The target is 7,8-dihydroneopterin aldolase from Filimonas.

Target sequence: MLTIHLNKLRFFAYHGLYEEETVAGEEFELDVHLQYIPATLPIHHVKETVDYTGVYKLIKERMARPELFLETLAYHIAEDIFTNFPAVLSVDITVTKLRPPVVNFTGNISVQYVVNRSAV

Starting minibinder sequence: GNYAGRNYTPAERRRAIAELEEELARLERAERVLLERIRRKPSPHTRERLALYRQYIRETRAELAAVRAQ

Structure prediction before any mutation:
Amino acid sequence: MLTIHLNKLRFFAYHGLYEEETVAGEEFELDVHLQYIPATLPIHHVKETVDYTGVYKLIKERMARPELFLETLAYHIAEDIFTNFPAVLSVDITVTKLRPPVVNFTGNISVQYVVNRSAV
Amino acid sequence: GNYAGRNYTPAERRRAIAELEEELARLERAERVLLERIRRKPSPHTRERLALYRQYIRETRAELAAVRAQ
């Protein structure tokens, strides 16, 4: 089993529950881990692996479409990955809001979604 | 001091200024949203959020001034 790590992906985006968040925007960091079983090793051709450039494109497209909840964003990214990359067996997505607009809050907030491909 | 912040090329400095100006503009739009909400329906929660975004504006203005001075 192989895991591909797309680590520390940075996006400026407009996700959030409050209207002022959807106007101001903020910086997000995503960590996305994909698991698949290669048909052969060693890998000699791109068709034998998961094209992480294509995965990044899907993530970028979702980050450009504002969501009220980070849970919903993570769900949609996972579904897009499963739909477009049939070899992917599991997805582990962490979405971090780097400067959450919470009074007197100095940390960050993350949502993590870990999901296996549905059998039927 | 200025030691850590003095490595910009002229092109990098212009890009940093443009990005900070765009951020400031977005934050000022968010401030206007909050001011309009307060005008219609004052609340302690909305006033706290206004204060938070005004803090972001001050920080961004200070950063912009620092980059312009380099």

All structures and binding changes described here are a computational model's predictions, not experimental observations.

What does A30R+H45F+L52Y do to the starting binder? The mutant is predicted to bind far more weakly and is dropped. Originally, binder Ala30 rests against target Glu20, His45 grazes target Tyr18, and Leu52 lies on target Pro101 and Val102. The mutant has no reliable placement on the target. Larger side chains may crowd the interface, but no single change can be blamed.

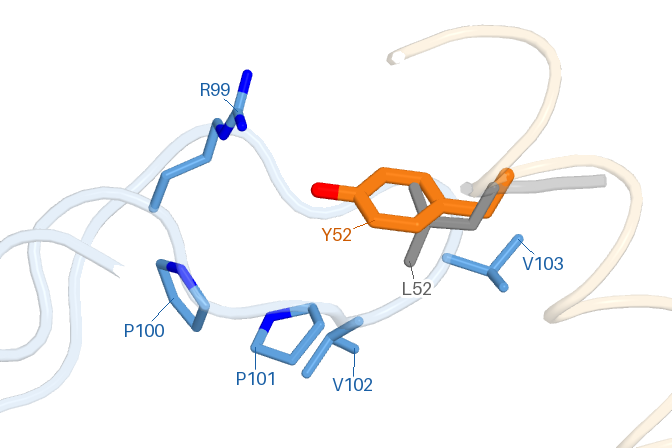
L52Y laid onto the earlier pose near target Arg99 to Val103, with the old side chain gray, the new one orange and target residues blue. Here and below, any dashes link polar atoms that lie close in one sampled model; only those that persist from model to model count as bonds in the text.

How does R37A fare? It scores far below the starting sequence, which remains the parent. Arg37, on the binder's first helix, forms salt bridges with target Glu19 and Glu20. With alanine the model finds no convincing complex, suggesting that this acidic patch needs a positive partner here.

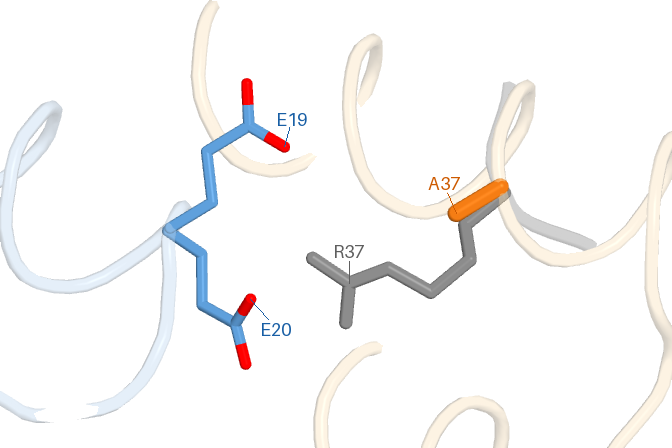
R37A laid onto the earlier pose beside target Glu19 and Glu20.

And R37K, at the same position? This change is predicted to strengthen binding, and the mutant becomes the parent sequence. Lysine keeps the salt bridge to target Glu20, though not to Glu19. Alongside the alanine result, this points to positive charge as the requirement, but the contacts do not explain lysine's advantage over arginine.

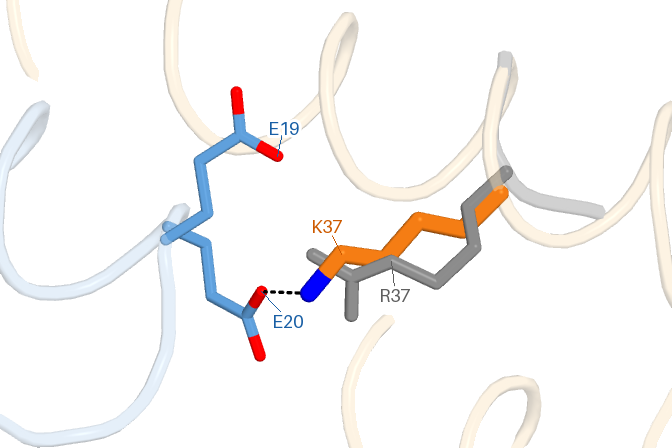
R37K beside target Glu19 and Glu20.

What follows from R26F? Predicted binding weakens sharply, so Arg26 stays. This first-helix arginine lies against target Phe12, Tyr14 and Ala24 and hydrogen-bonds to the Ala24 backbone. Phenylalanine, whose ring cannot donate that bond, keeps only Phe12. Elsewhere, binder Ala30 and Lys37 lose target Glu20, and Arg49 loses its hydrogen bond to the target's Pro101 backbone. New contacts, from binder Lys37 and Arg40 to target Glu19 and from Val33 to target Val23, apparently do not compensate.

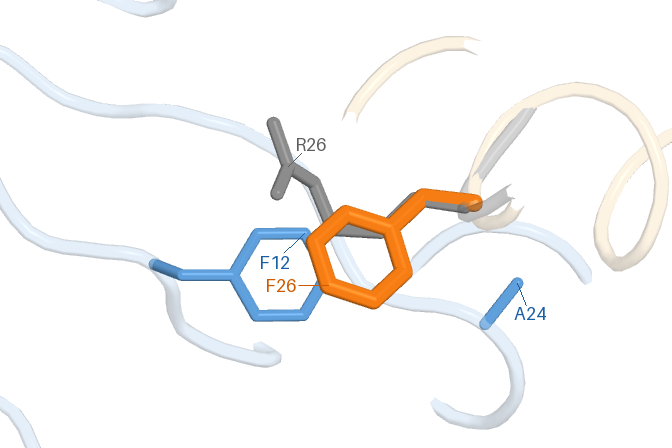
R26F near target Phe12 and Ala24, with the old binder laid onto the new pose.

Does A4R+Y56F make a difference? It scores about level with the parent sequence and is not kept. Binder position 4, in a loop, has no lasting target contact either way. On the second helix, Phe56 rests on target Arg99 as tyrosine did and also reaches Pro101, so the hydroxyl seems dispensable here.

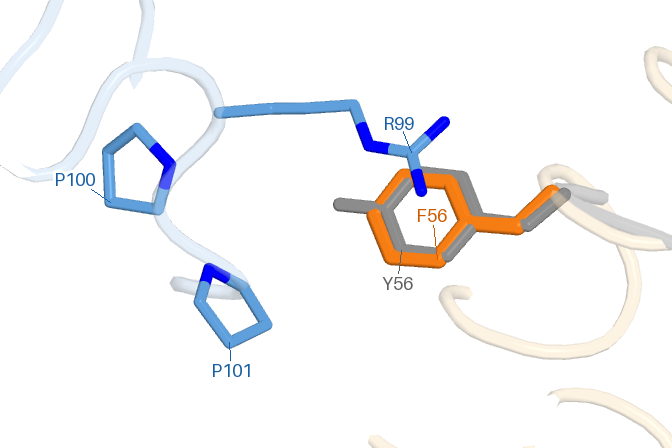
Y56F beside target Arg99, Pro100 and Pro101.

What about L35I? Predicted binding is essentially unchanged, and Leu35 is retained. Neither side chain at this first-helix position engages the target steadily, which fits a neutral swap between similar hydrophobic residues.

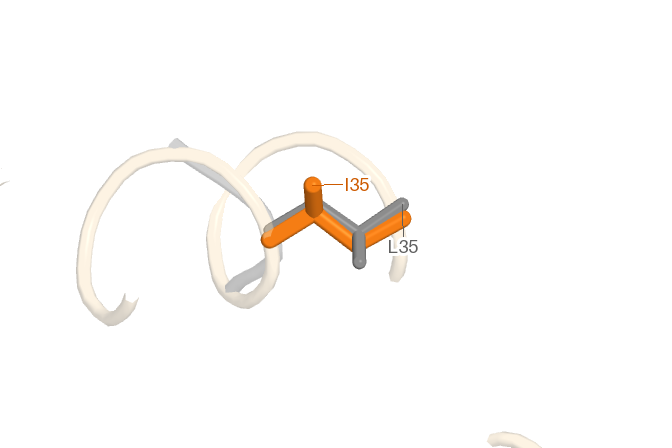
L35I, with no target residue close enough to be drawn.

How does V33R+L34Y compare with the parent sequence? It is predicted to bind much more weakly and is discarded. On the first helix, Val33 sits against target Glu19 and Glu20, and Leu34 against Glu20. The mutant cannot be placed with confidence. Arginine might seem suited to glutamates, but these positions may favor compact side chains that fit against the glutamates' carbon stems. Either change could be responsible.

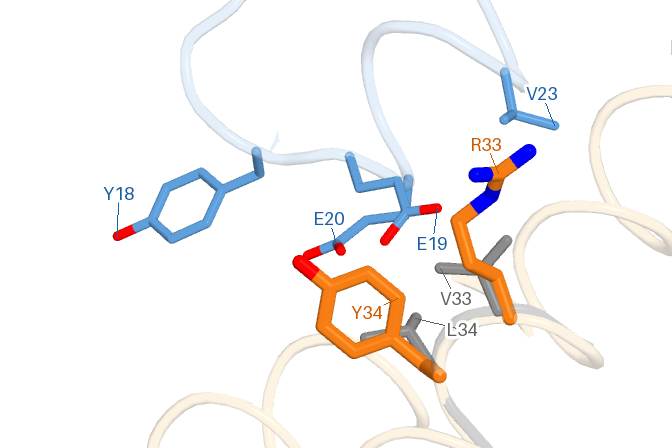
V33R+L34Y laid onto the earlier pose near target Tyr18, Glu19, Glu20 and Val23.

What is the effect of G1S+R29A+V33I? The mutant scores above the parent sequence and replaces it, carrying all three changes forward. Binder position 1 has no steady target contact before or after, and Ala29 touches target Val23 as arginine did. Ile33 keeps target Glu19 and Glu20 and extends to Val23. That added hydrophobic contact is a plausible source of the gain, although V33I is not tested alone.

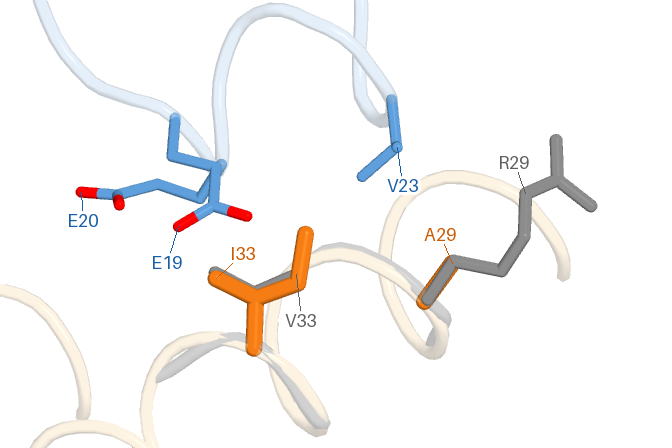
V33I and R29A beside target Glu19, Glu20 and Val23.

Where does E23A+Y56F land? It is predicted to bind about as well as the parent sequence, which stands. Alanine removes the salt bridge from binder Glu23 to target Arg99, while Phe56 again adds Pro101 to its Arg99 contact. Since Y56F also appeared in an earlier neutral mutant, this salt bridge probably contributes little.

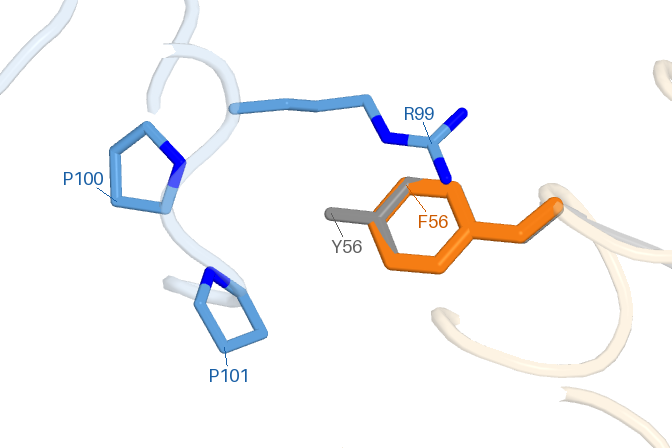
Y56F beside target Arg99, Pro100 and Pro101.

What happens with A30E? The change is predicted to weaken binding greatly and is rejected. Ala30 lies against target Glu20, so glutamate there would add both bulk and a like charge. That probably explains why the binder adopts a different pose, with its Glu30 against target Leu68 and Phe69 and near another negative residue, target Glu67.

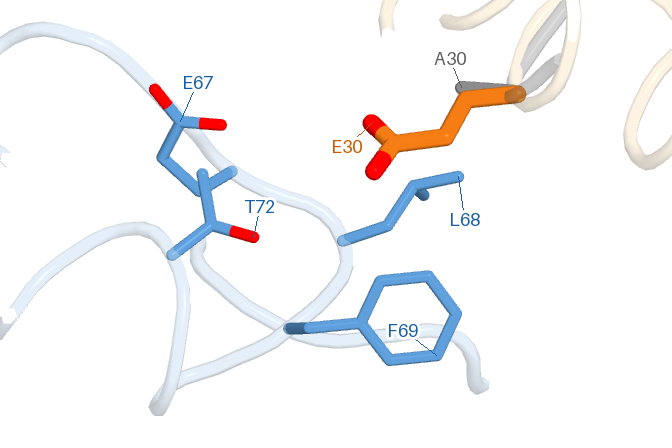
A30E near target Glu67, Leu68, Phe69 and Thr72, with the old binder laid onto the new pose.

How does the binder respond to A29M+L34Y? It scores far below the parent sequence, and neither change is kept. Ala29 touches target Val23 and Leu34 touches target Glu20, but the mutant yields no dependable complex. Position 29 previously accommodated a long arginine, and both L34Y mutants fare badly, so suspicion falls on the tyrosine without being proven.

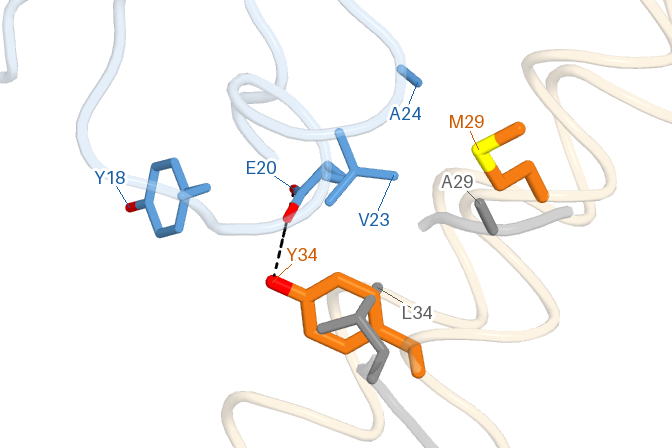
L34Y and A29M near target Tyr18, Glu20, Val23 and Ala24.

What comes of I33W+R49N+L52W? A large loss in binding is predicted, and the parent sequence holds. Binder Ile33 covers target Glu19, Glu20 and Val23, while Leu52 covers target Pro101 to Val103. Arg49, on the second helix, leans on target Tyr18, forms a salt bridge with Glu20 and hydrogen-bonds to the Pro101 backbone. The mutant has no credible pose, which could reflect the bulky tryptophans, the lost charge or both.

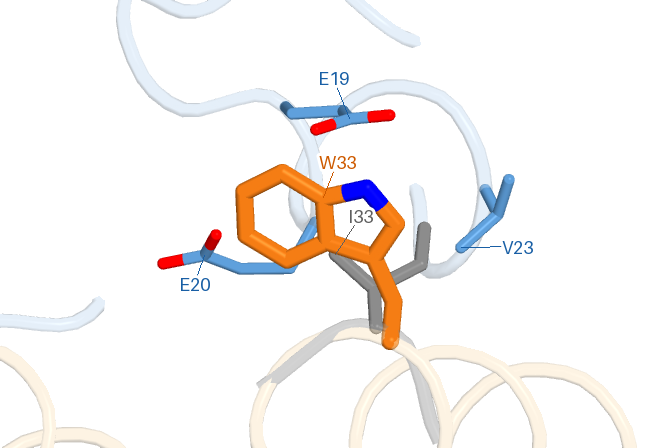
I33W laid onto the earlier pose beside target Glu19, Glu20 and Val23.

What does R49I do alone? It is predicted to bind far more weakly, so Arg49 remains. The model again cannot settle on a complex. Isoleucine offers neither a charge for target Glu20 nor a side-chain hydrogen bond for the Pro101 backbone. Like asparagine, it also lacks the reach with which arginine seems to tie these two target segments together.

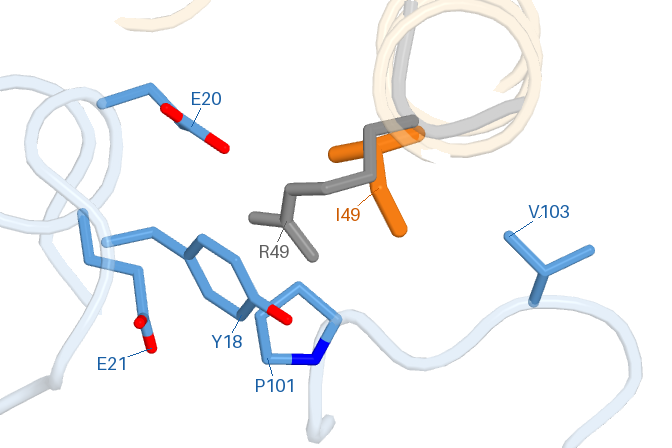
R49I laid onto the earlier pose near target Tyr18, Glu20, Glu21, Pro101 and Val103.

How does A30N+L34E+E48M turn out? It scores well below the parent sequence, a large drop, and is set aside. Binder Ala30 and Leu34 both rest on target Glu20, and Glu48 on target Val103. No trustworthy pose emerges for the mutant. Asn30 may crowd Glu20 and Glu34 may repel it, while the effect of Met48 cannot be separated out.

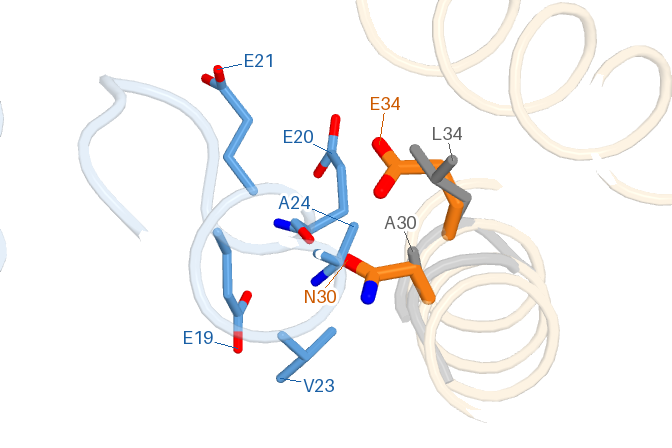
A30N+L34E laid onto the earlier pose near target Glu19, Glu20, Glu21, Val23 and Ala24.

What is the result of R26I+A30Y? The pair is predicted to weaken binding severely and is not adopted. Binder Ile26, like phenylalanine earlier, keeps target Phe12 but loses Tyr14 and Ala24, including the backbone hydrogen bond. Tyr30 retains target Glu20, adds Ala24 and Gly25, and hydrogen-bonds to the Gly25 backbone, while binder Ala29 leaves target Val23. Losing Arg26 could suffice to explain the drop, so the tyrosine's own effect is unclear.

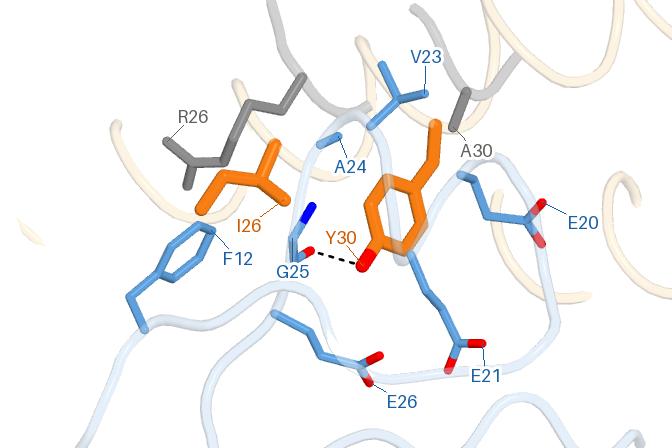
A30Y and R26I near target Phe12, Glu20, Glu21 and Val23 to Glu26.

How does L34V+Y56V perform? It is predicted to bind more weakly, leaving the parent sequence in place. Val34 still touches target Glu20, but Val56 no longer reaches target Arg99. Binder Ala30 gains target Ala24, whereas Ala29, Glu48 and Tyr53 lose target Val23, Val103 and Pro101, respectively. Since phenylalanine is tolerated at 56, the missing ring is a likely cause, though Val34 may contribute.

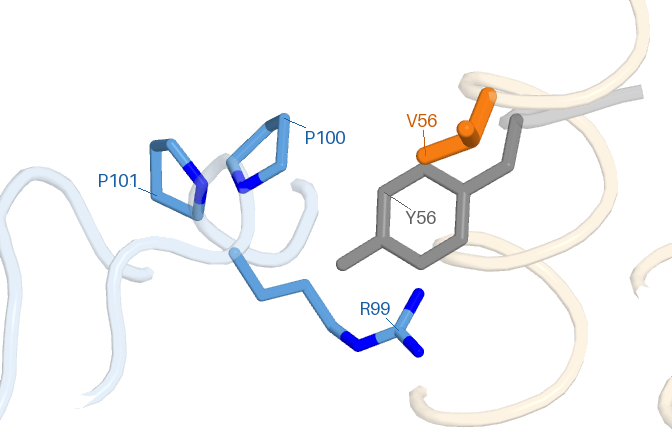
Y56V beside target Arg99, Pro100 and Pro101.

What about H45N+L52V? This mutant is predicted to bind more tightly and becomes the parent sequence. On the second helix, Asn45 only brushes target Tyr18, to which His45 was hydrogen-bonded. Val52 preserves leucine's contacts with target Pro101 to Val103, and binder Tyr56 gains contact with Pro101 and a hydrogen bond to the Pro100 backbone. The shorter valine may let the helix settle closer to this loop, but the two changes are not tested separately.

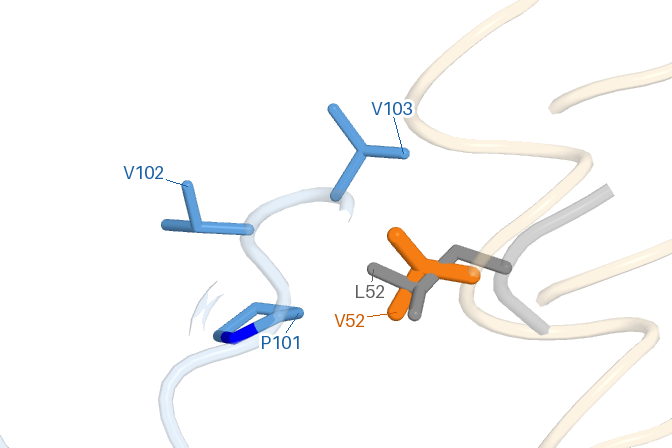
L52V beside target Pro101, Val102 and Val103.

Does R39A matter? It scores about the same as the parent sequence and is not carried forward. Position 39, on the first helix, has no sustained target contact in either form. A salt bridge from binder Glu59 to target Arg99 disappears, apparently at little cost.

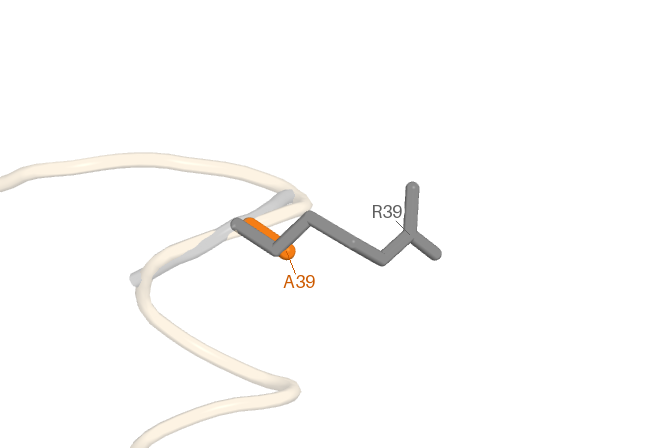
R39A, with no target residue close enough to be drawn.

And E28H? No appreciable change in binding is predicted, so Glu28 stays. Neither residue at this first-helix position holds a contact with the target, which probably explains why the negative charge is dispensable.

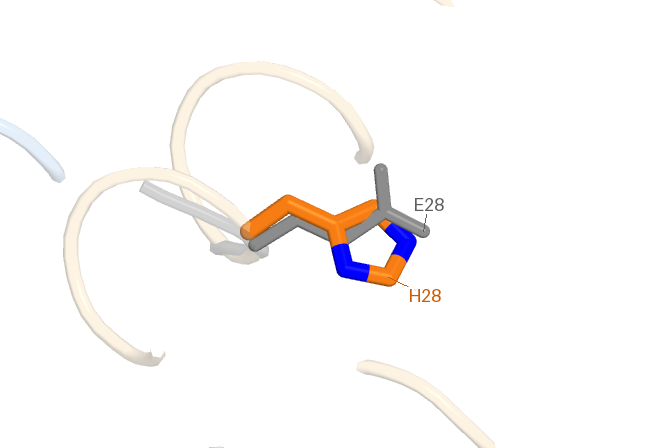
E28H, with no target residue close enough to be drawn.

The best design overall combines G1S+R29A+V33I+R37K+H45N+L52V. It has a confidently modelled interface and is predicted to bind far more tightly than the starting binder.

Final sequence: SNYAGRNYTPAERRRAIAELEEELARLEAAERILLEKIRRKPSPNTRERLAVYRQYIRETRAELAAVRAQ

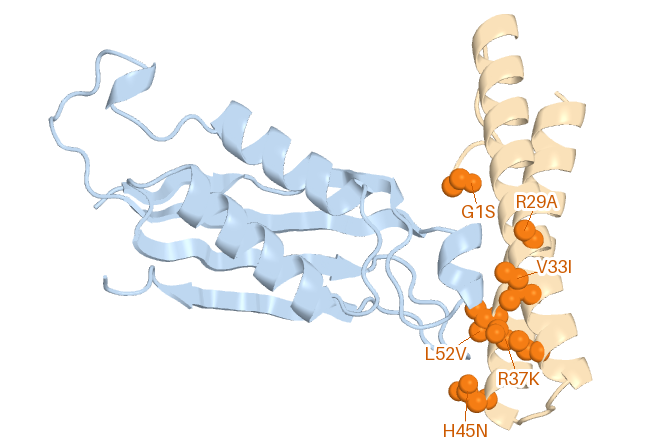
The final complex, with the target pale blue, the binder pale orange and side chains that differ from the start as orange spheres.

For this target, the predictions favor positive charge facing its Glu19 and Glu20. Binder Lys37, paired with Glu19 in the final model, and Arg49, paired with Glu20, supply it. They also favor binder Arg26, which lies along target Phe12 and Tyr14 and hydrogen-bonds to the Ala24 backbone. Between these anchors, the preferred binder side chains are small or aliphatic: Ala30, Ile33 and Leu34 against target Glu20, with Ala29 and Ile33 against target Val23.

Along the target loop from Arg99 to Val103, the predictions favor a compact hydrophobic residue at binder position 52 and an aromatic ring at 56. Binder Tyr53 touches target Glu20, Ala24 and Pro101, but is never varied. The salt bridges from binder Glu23 and Glu59 to target Arg99 appear less important.

The predictions argue against replacing binder Arg26, Lys37 or Arg49 with uncharged residues, and against an acidic residue beside target Glu20. Bulky side chains at binder positions 30, 33, 34 and 52 also look unfavorable, although that evidence comes from mutants with several changes.